# Designing a minibinder for an Escherichia coli adhesin regulator

A tryptophan near the N-terminus is the most distinctive residue of this site, which also includes helical leucines and valines and several charged side chains. The target is an adhesin biosynthesis transcription regulatory family protein from Escherichia coli, and the binder is a 64-residue design that meets it with two helices.

Target sequence: MRNFWKTNKKRYAYPGCMGAEQFDLLIDISAIHSEKVISALKDYYVTGLEPKDACKKNKVSMSYFSVSRNKLMLLNSLVASVARYYSPASV

Starting binder: SNAKIAAYARLIAGTIAYVKSLIDELEEEGEEGELSKEEREILKLLKDVHKSAKKALKRTIAQL

Every structure and every verdict on binding here comes from computation, not measurement. Mutations are always in the binder. Each mutant is built on the incumbent, the best design so far, and its mutations are kept only if it outranks that design.

## The hydrophobic face

If the Tyr8→Gln/Tyr18→Val mutant were made, would it lose grip on the target? Yes, its predicted grip loosens. Both positions lie in helix 1. Tyr8 has no stable partner, whereas Gln8 reaches the target's Leu25. Tyr18 spreads across the target's Phe4, Leu78, Ser81 and Val82, but valine keeps only Val82. Losing the broad ring probably outweighs the new contact.

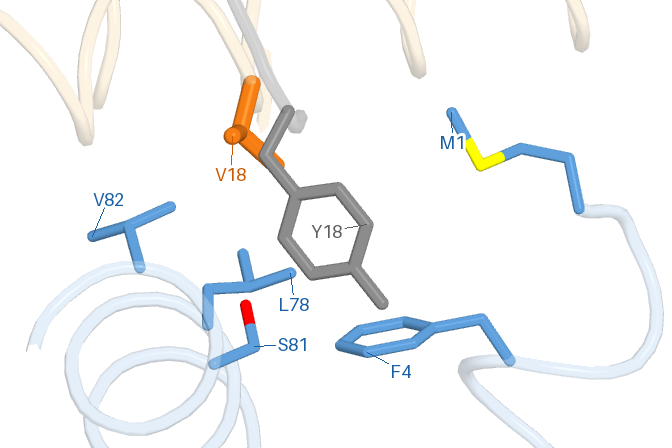
Tyr18→Val near the target's Phe4, Leu78, Ser81 and Val82, with the old side chain gray, the new one orange and target residues blue. These views use one predicted model apiece and draw its polar contacts as dashes; the text counts only contacts that most of the models share.

Does Leu11→Gly/Leu26→Asn weaken the interaction? Yes, it is predicted to weaken greatly. In helix 1, Leu11 nestles against the target's Val79, Val82 and Ala83, and Leu26 meets its Trp5. The mutant has no reliable placement. Glycine removes a side chain and asparagine brings polarity to an aromatic surface, so either could be responsible.

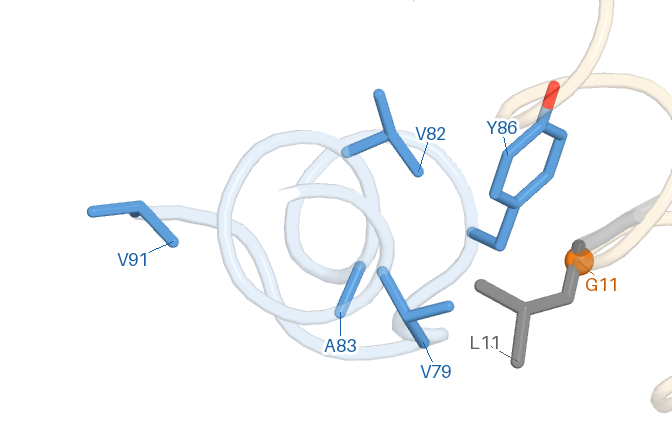
Leu11→Gly beside the target's Val79, Val82 and Ala83.

Relative to the incumbent, is Leu11→Tyr/Leu46→Ile a tighter or a looser binder? Much looser, by prediction. Leu46, in helix 2, rests on the target's Leu78, and the mutant's binding mode is uncertain. Tyrosine may be too bulky for Leu11's niche, though isoleucine's branch near the backbone could also disturb packing.

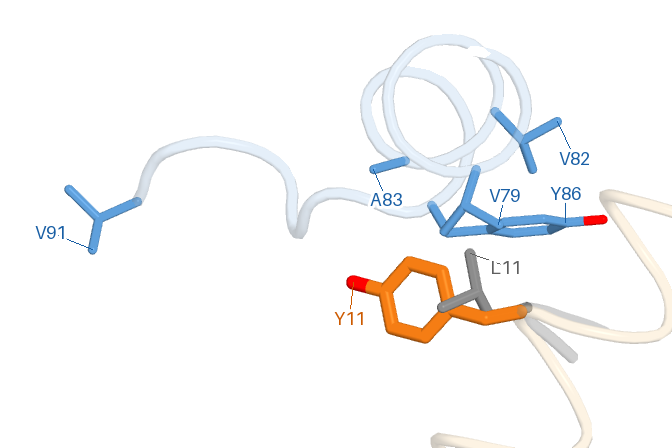
Leu11→Tyr with the target's Val79, Val82, Ala83 and Tyr86.

Is Val49→Ala something I'd regret ordering? Probably, since predicted binding gets worse. Val49, in helix 2, contacts the target's Leu75, and with alanine the complex cannot be modelled with confidence. This lone mutation suggests that valine's extra methyl groups fill useful space.

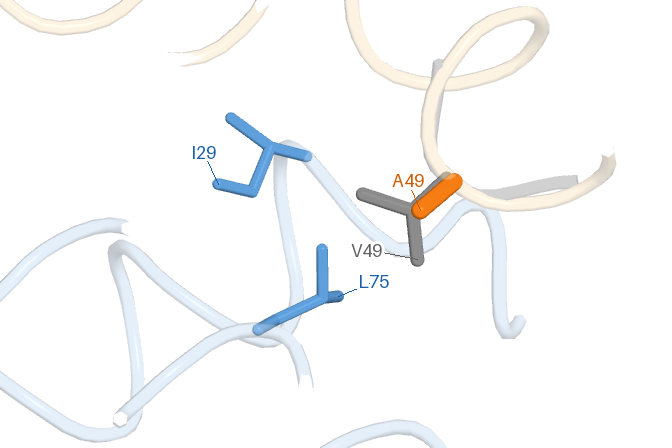
Val49→Ala near the target's Ile29 and Leu75.

How does predicted affinity change with Leu22→Met/Leu26→Val? It falls. These helix 1 leucines cover the target's Phe4 and Trp5, respectively, and no dependable arrangement emerges for the mutant. Both replacements are hydrophobic, which hints that shape or reach matters too.

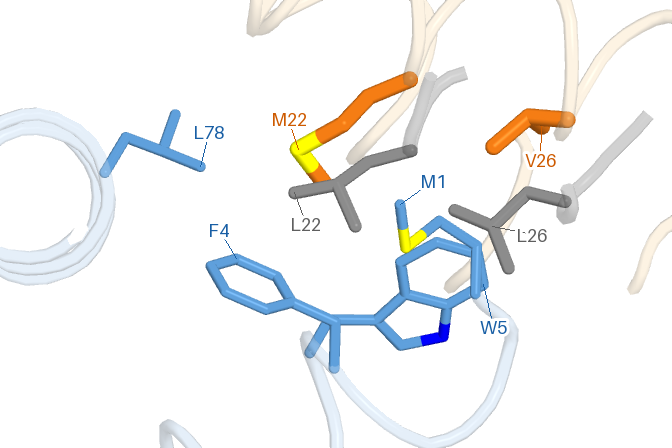
Leu22→Met/Leu26→Val beside the target's Phe4 and Trp5.

A basic question: what does Leu11→Ile/Asp48→Asn do to affinity? It reduces it in the model. Ile11 only grazes the target's Leu25, Val79, Val82 and Tyr86, where leucine sits firmly on its patch. In helix 2, position 48 trades a faint contact with the target's Lys71 for one with Ala31. The binder's Ala53 gains the target's Ile29, but poorer packing at 11 may outweigh that.

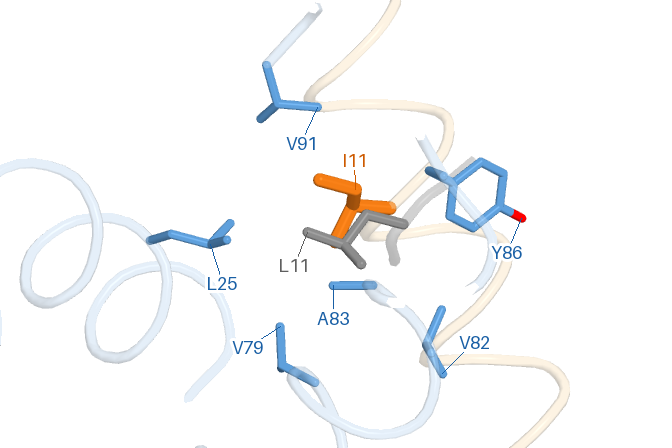
Leu11→Ile among the target's Leu25, Val79, Val82 and Tyr86.

## The Ser30 backbone and the leucine and tryptophan patches

Would a Val19→Leu/Ser52→Pro mutant lose grip? Yes, its predicted grip loosens sharply. Val19, in helix 1, just brushes the target's Leu78. Ser52, in helix 2, hydrogen-bonds to the backbone of the target's Ile29 and Ser30 and lies against Ala31. The mutant's position is unresolved. Proline lacks the hydroxyl and disrupts helices, making it the likelier culprit.

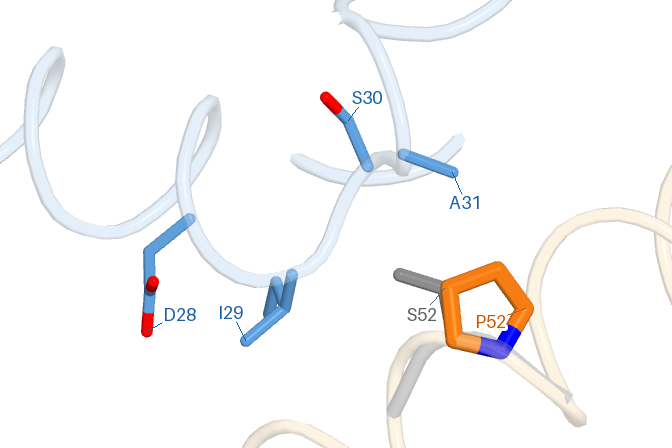
Ser52→Pro beside the target's Ile29, Ser30 and Ala31.

Does Leu11→Tyr/Leu45→Glu weaken the interaction? Yes, the model weakens it severely. Leu45, in helix 2, leans on the target's Lys71 and Leu74, and the mutant finds no convincing fit. Glutamate might seem a partner for lysine, but it sacrifices a nonpolar surface. Tyrosine at 11 may be costly as well.

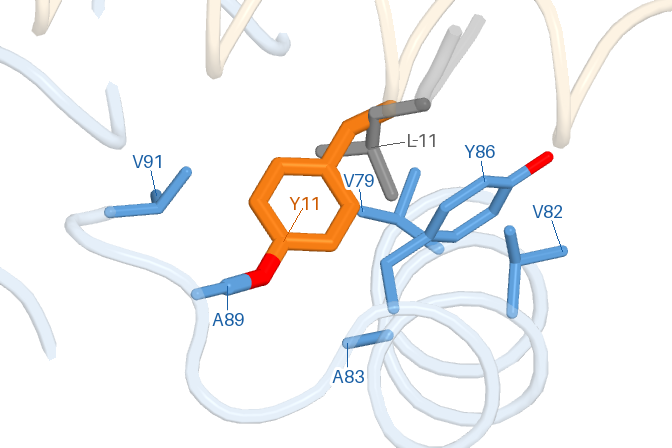
Leu11→Tyr against the target's Val79, Val82 and Ala83.

Is Val19→Glu/Ile42→Met tighter or looser than the incumbent? Neither: predicted affinity is about the same, so the incumbent stays. Glu19 contacts the target's Leu78 more fully than valine does. In helix 2, Met42 keeps isoleucine's contact with the target's Trp5 and adds Met1. The binder's Leu26 also reaches Met1, its Leu46 reaches Leu74, and its Asp48 forms a salt bridge with Lys71. More contacts need not mean a better design.

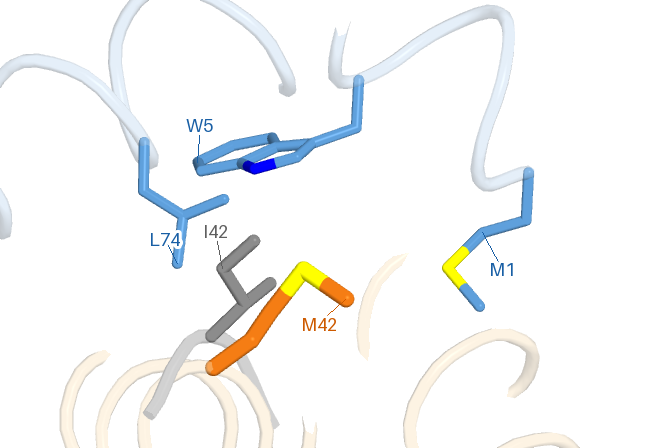
Ile42→Met with the target's Met1, Trp5 and Leu74.

Would I regret ordering Leu11→Phe/Leu45→Asp? Probably, as computed binding declines. The mutant cannot be placed reliably, leaving the leucines' contacts around the target's Val82 and Leu74 in doubt. Again a ring at 11 accompanies an acid at 45, so their costs cannot be separated.

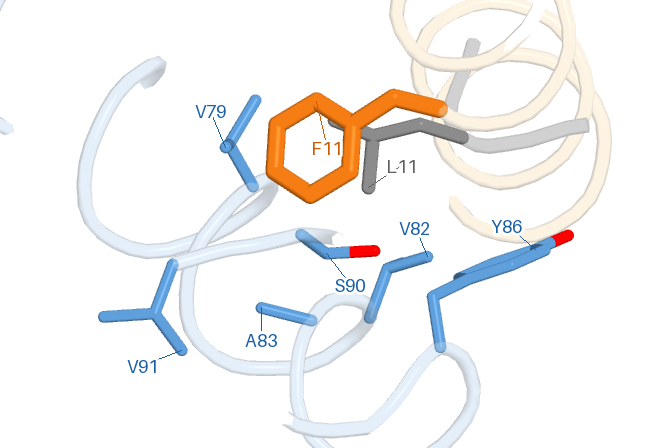
Leu11→Phe near the target's Val79, Val82, Ala83 and Tyr86.

What happens to predicted affinity with Leu26→Pro? It falls steeply. Leucine lies against the target's Trp5, whereas the proline mutant has no trustworthy orientation. Proline probably both shortens that reach and distorts helix 1.

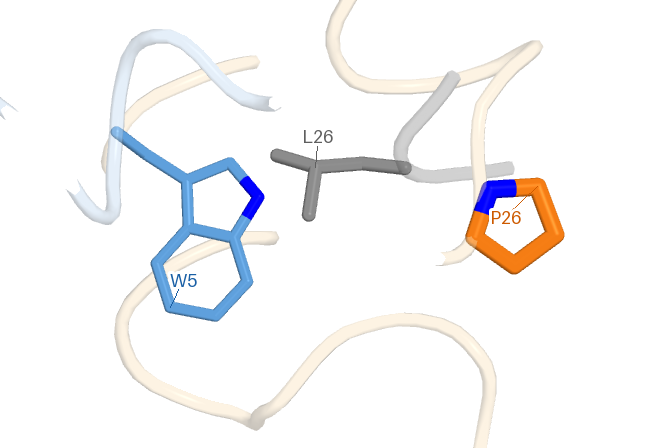
Leu26→Pro by the target's Trp5, with the mutant laid onto the earlier design's pose.

## Around Asp28 and Ala31

Put simply, what does Tyr8→Arg do to affinity? It raises the predicted affinity, and this mutant becomes the incumbent. Where tyrosine makes no lasting contact, arginine lies along the target's Leu25 and forms a salt bridge with its Asp28. The earlier Gln8 also reaches Leu25, so charge plausibly adds something, although that mutant's second change clouds the comparison.

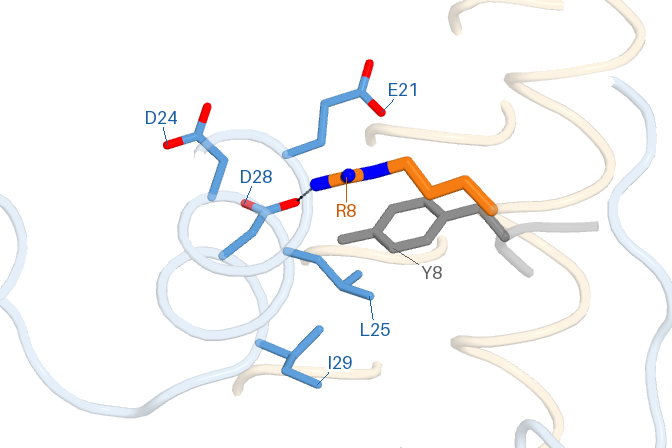
Tyr8→Arg with the target's Leu25 and Asp28.

If Asp48→Trp/Ala56→His were made, would it lose grip? Yes, it is expected to lose a great deal. In the incumbent's helix 2, Asp48 touches the target's Ala31, and Ala56 sits against its Asp28 and Ile29. How the mutant docks is unclear. Either ring could crowd a closely fitting surface.

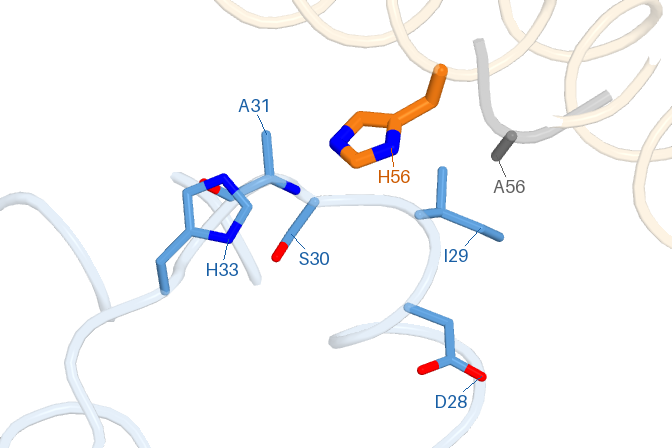
Ala56→His beside the target's Asp28, Ile29 and Ala31.

Does Glu29→Asp/Ser52→Ala weaken the interaction? Yes, markedly so in the prediction. In helix 1, Asp29 preserves glutamate's salt bridge with the target's Arg2. Ala52 touches the target's Ile29 and Ala31 but cannot make serine's hydrogen bond to the Ser30 backbone. The binder's Ala56 also loses Ile29, and its Arg59 loses a hydrogen bond to the Asp28 backbone. This points to the missing hydroxyl without isolating it.

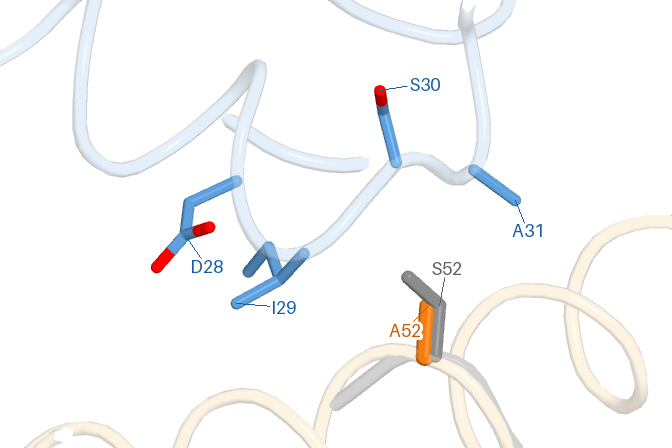
Ser52→Ala with the target's Ile29, Ser30 and Ala31.

## The rim and the Trp5–Leu75 surface

Is Lys4→Glu/Glu25→Ser a tighter or a looser binder than the incumbent? Looser, as modelled. In helix 1, neither residue at 4 holds a steady contact, while Ser25 gives up glutamate's contact with the target's Met1. The binder's Leu22 loses Met1 too, and its Val49 loses Leu75. These losses may outweigh a new contact between the binder's Arg10 and the target's Tyr86.

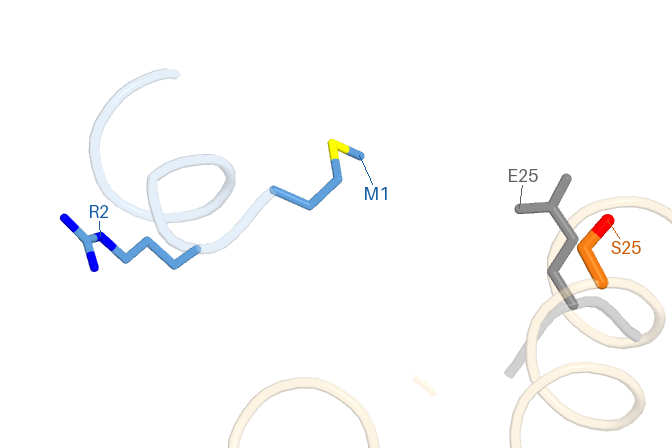
Glu25→Ser near the target's Met1 and Arg2.

Is Glu32→Arg/Glu41→Asp an order I'd regret? No, predicted binding improves, and both mutations join Arg8 in the incumbent. Neither position 32 in helix 1 nor 41 in helix 2 steadily touches the target, before or after, and the binder's Leu22 loses the target's Met1. The contacts do not explain this gain.

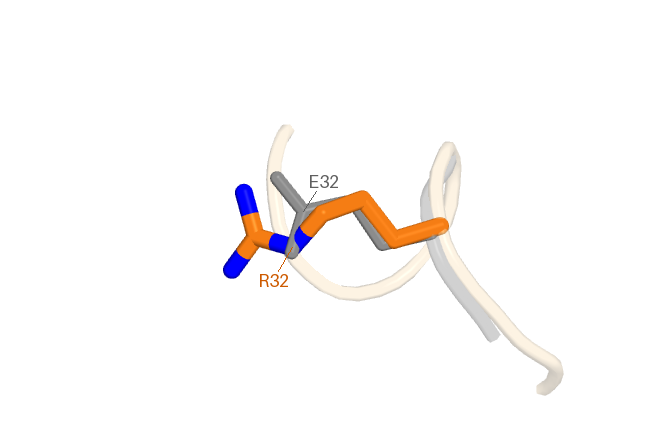
Glu32→Arg, with the old binder laid onto the new pose and no target residue close enough to draw.

How does Ile42→Val/Leu45→Phe change predicted affinity? It rises, and both mutations are kept. Val42 still meets the target's Trp5. Phe45 retains leucine's contacts with the target's Lys71 and Leu74 and adds Leu75, while the binder's Leu22 gains Leu78. A broader nonpolar surface at 45 plausibly helps, though valine may share the credit.

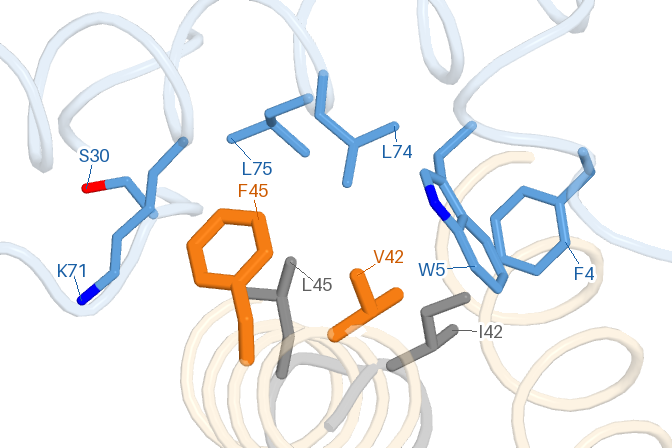
Ile42→Val/Leu45→Phe with the target's Trp5, Lys71, Leu74 and Leu75.

## The whole interface

The best design carries Tyr8→Arg/Glu32→Arg/Glu41→Asp/Ile42→Val/Leu45→Phe. Its predicted binding is far better than the starting binder's, and its interface is modelled with confidence.

Final binder: SNAKIAARARLIAGTIAYVKSLIDELEEEGERGELSKEERDVLKFLKDVHKSAKKALKRTIAQL

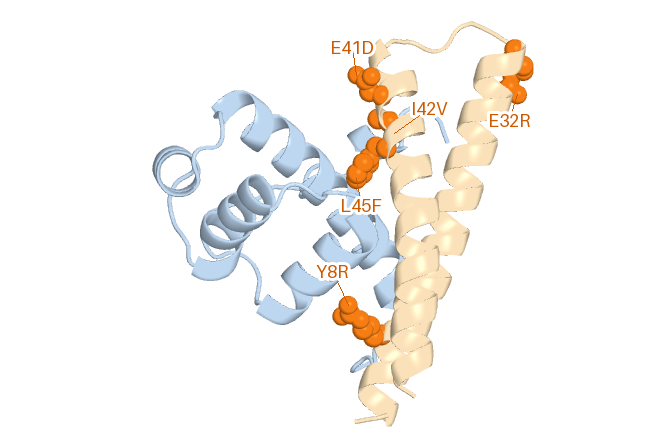
The final complex, with the target pale blue, the binder pale orange and side chains that differ from the start as orange spheres.

The predictions favor a well-fitted hydrophobic face. That means leucine at binder position 11 for the target's Val79, Val82 and Ala83, Tyr18 and Leu22 over its Leu78, and Val49 and Phe45 against its Leu75. The target's Trp5 takes Leu26 and a nonpolar residue at 42, where size seems more flexible.

Around the target's Asp28, they favor positive charge from Arg8 and Arg59, a small residue at 56, and Ser52 to hydrogen-bond with the nearby backbone. The final model also pairs the binder's Lys4 with the target's Glu21, and the binder's Glu25 with its Met1.

They disfavor alanine at 49 and proline at 26, each tested alone. On the weaker evidence of paired mutations, they also argue against replacing Leu11 or Ser52, shrinking Tyr18, putting acids at 45, and adding bulky rings at 48 or 56.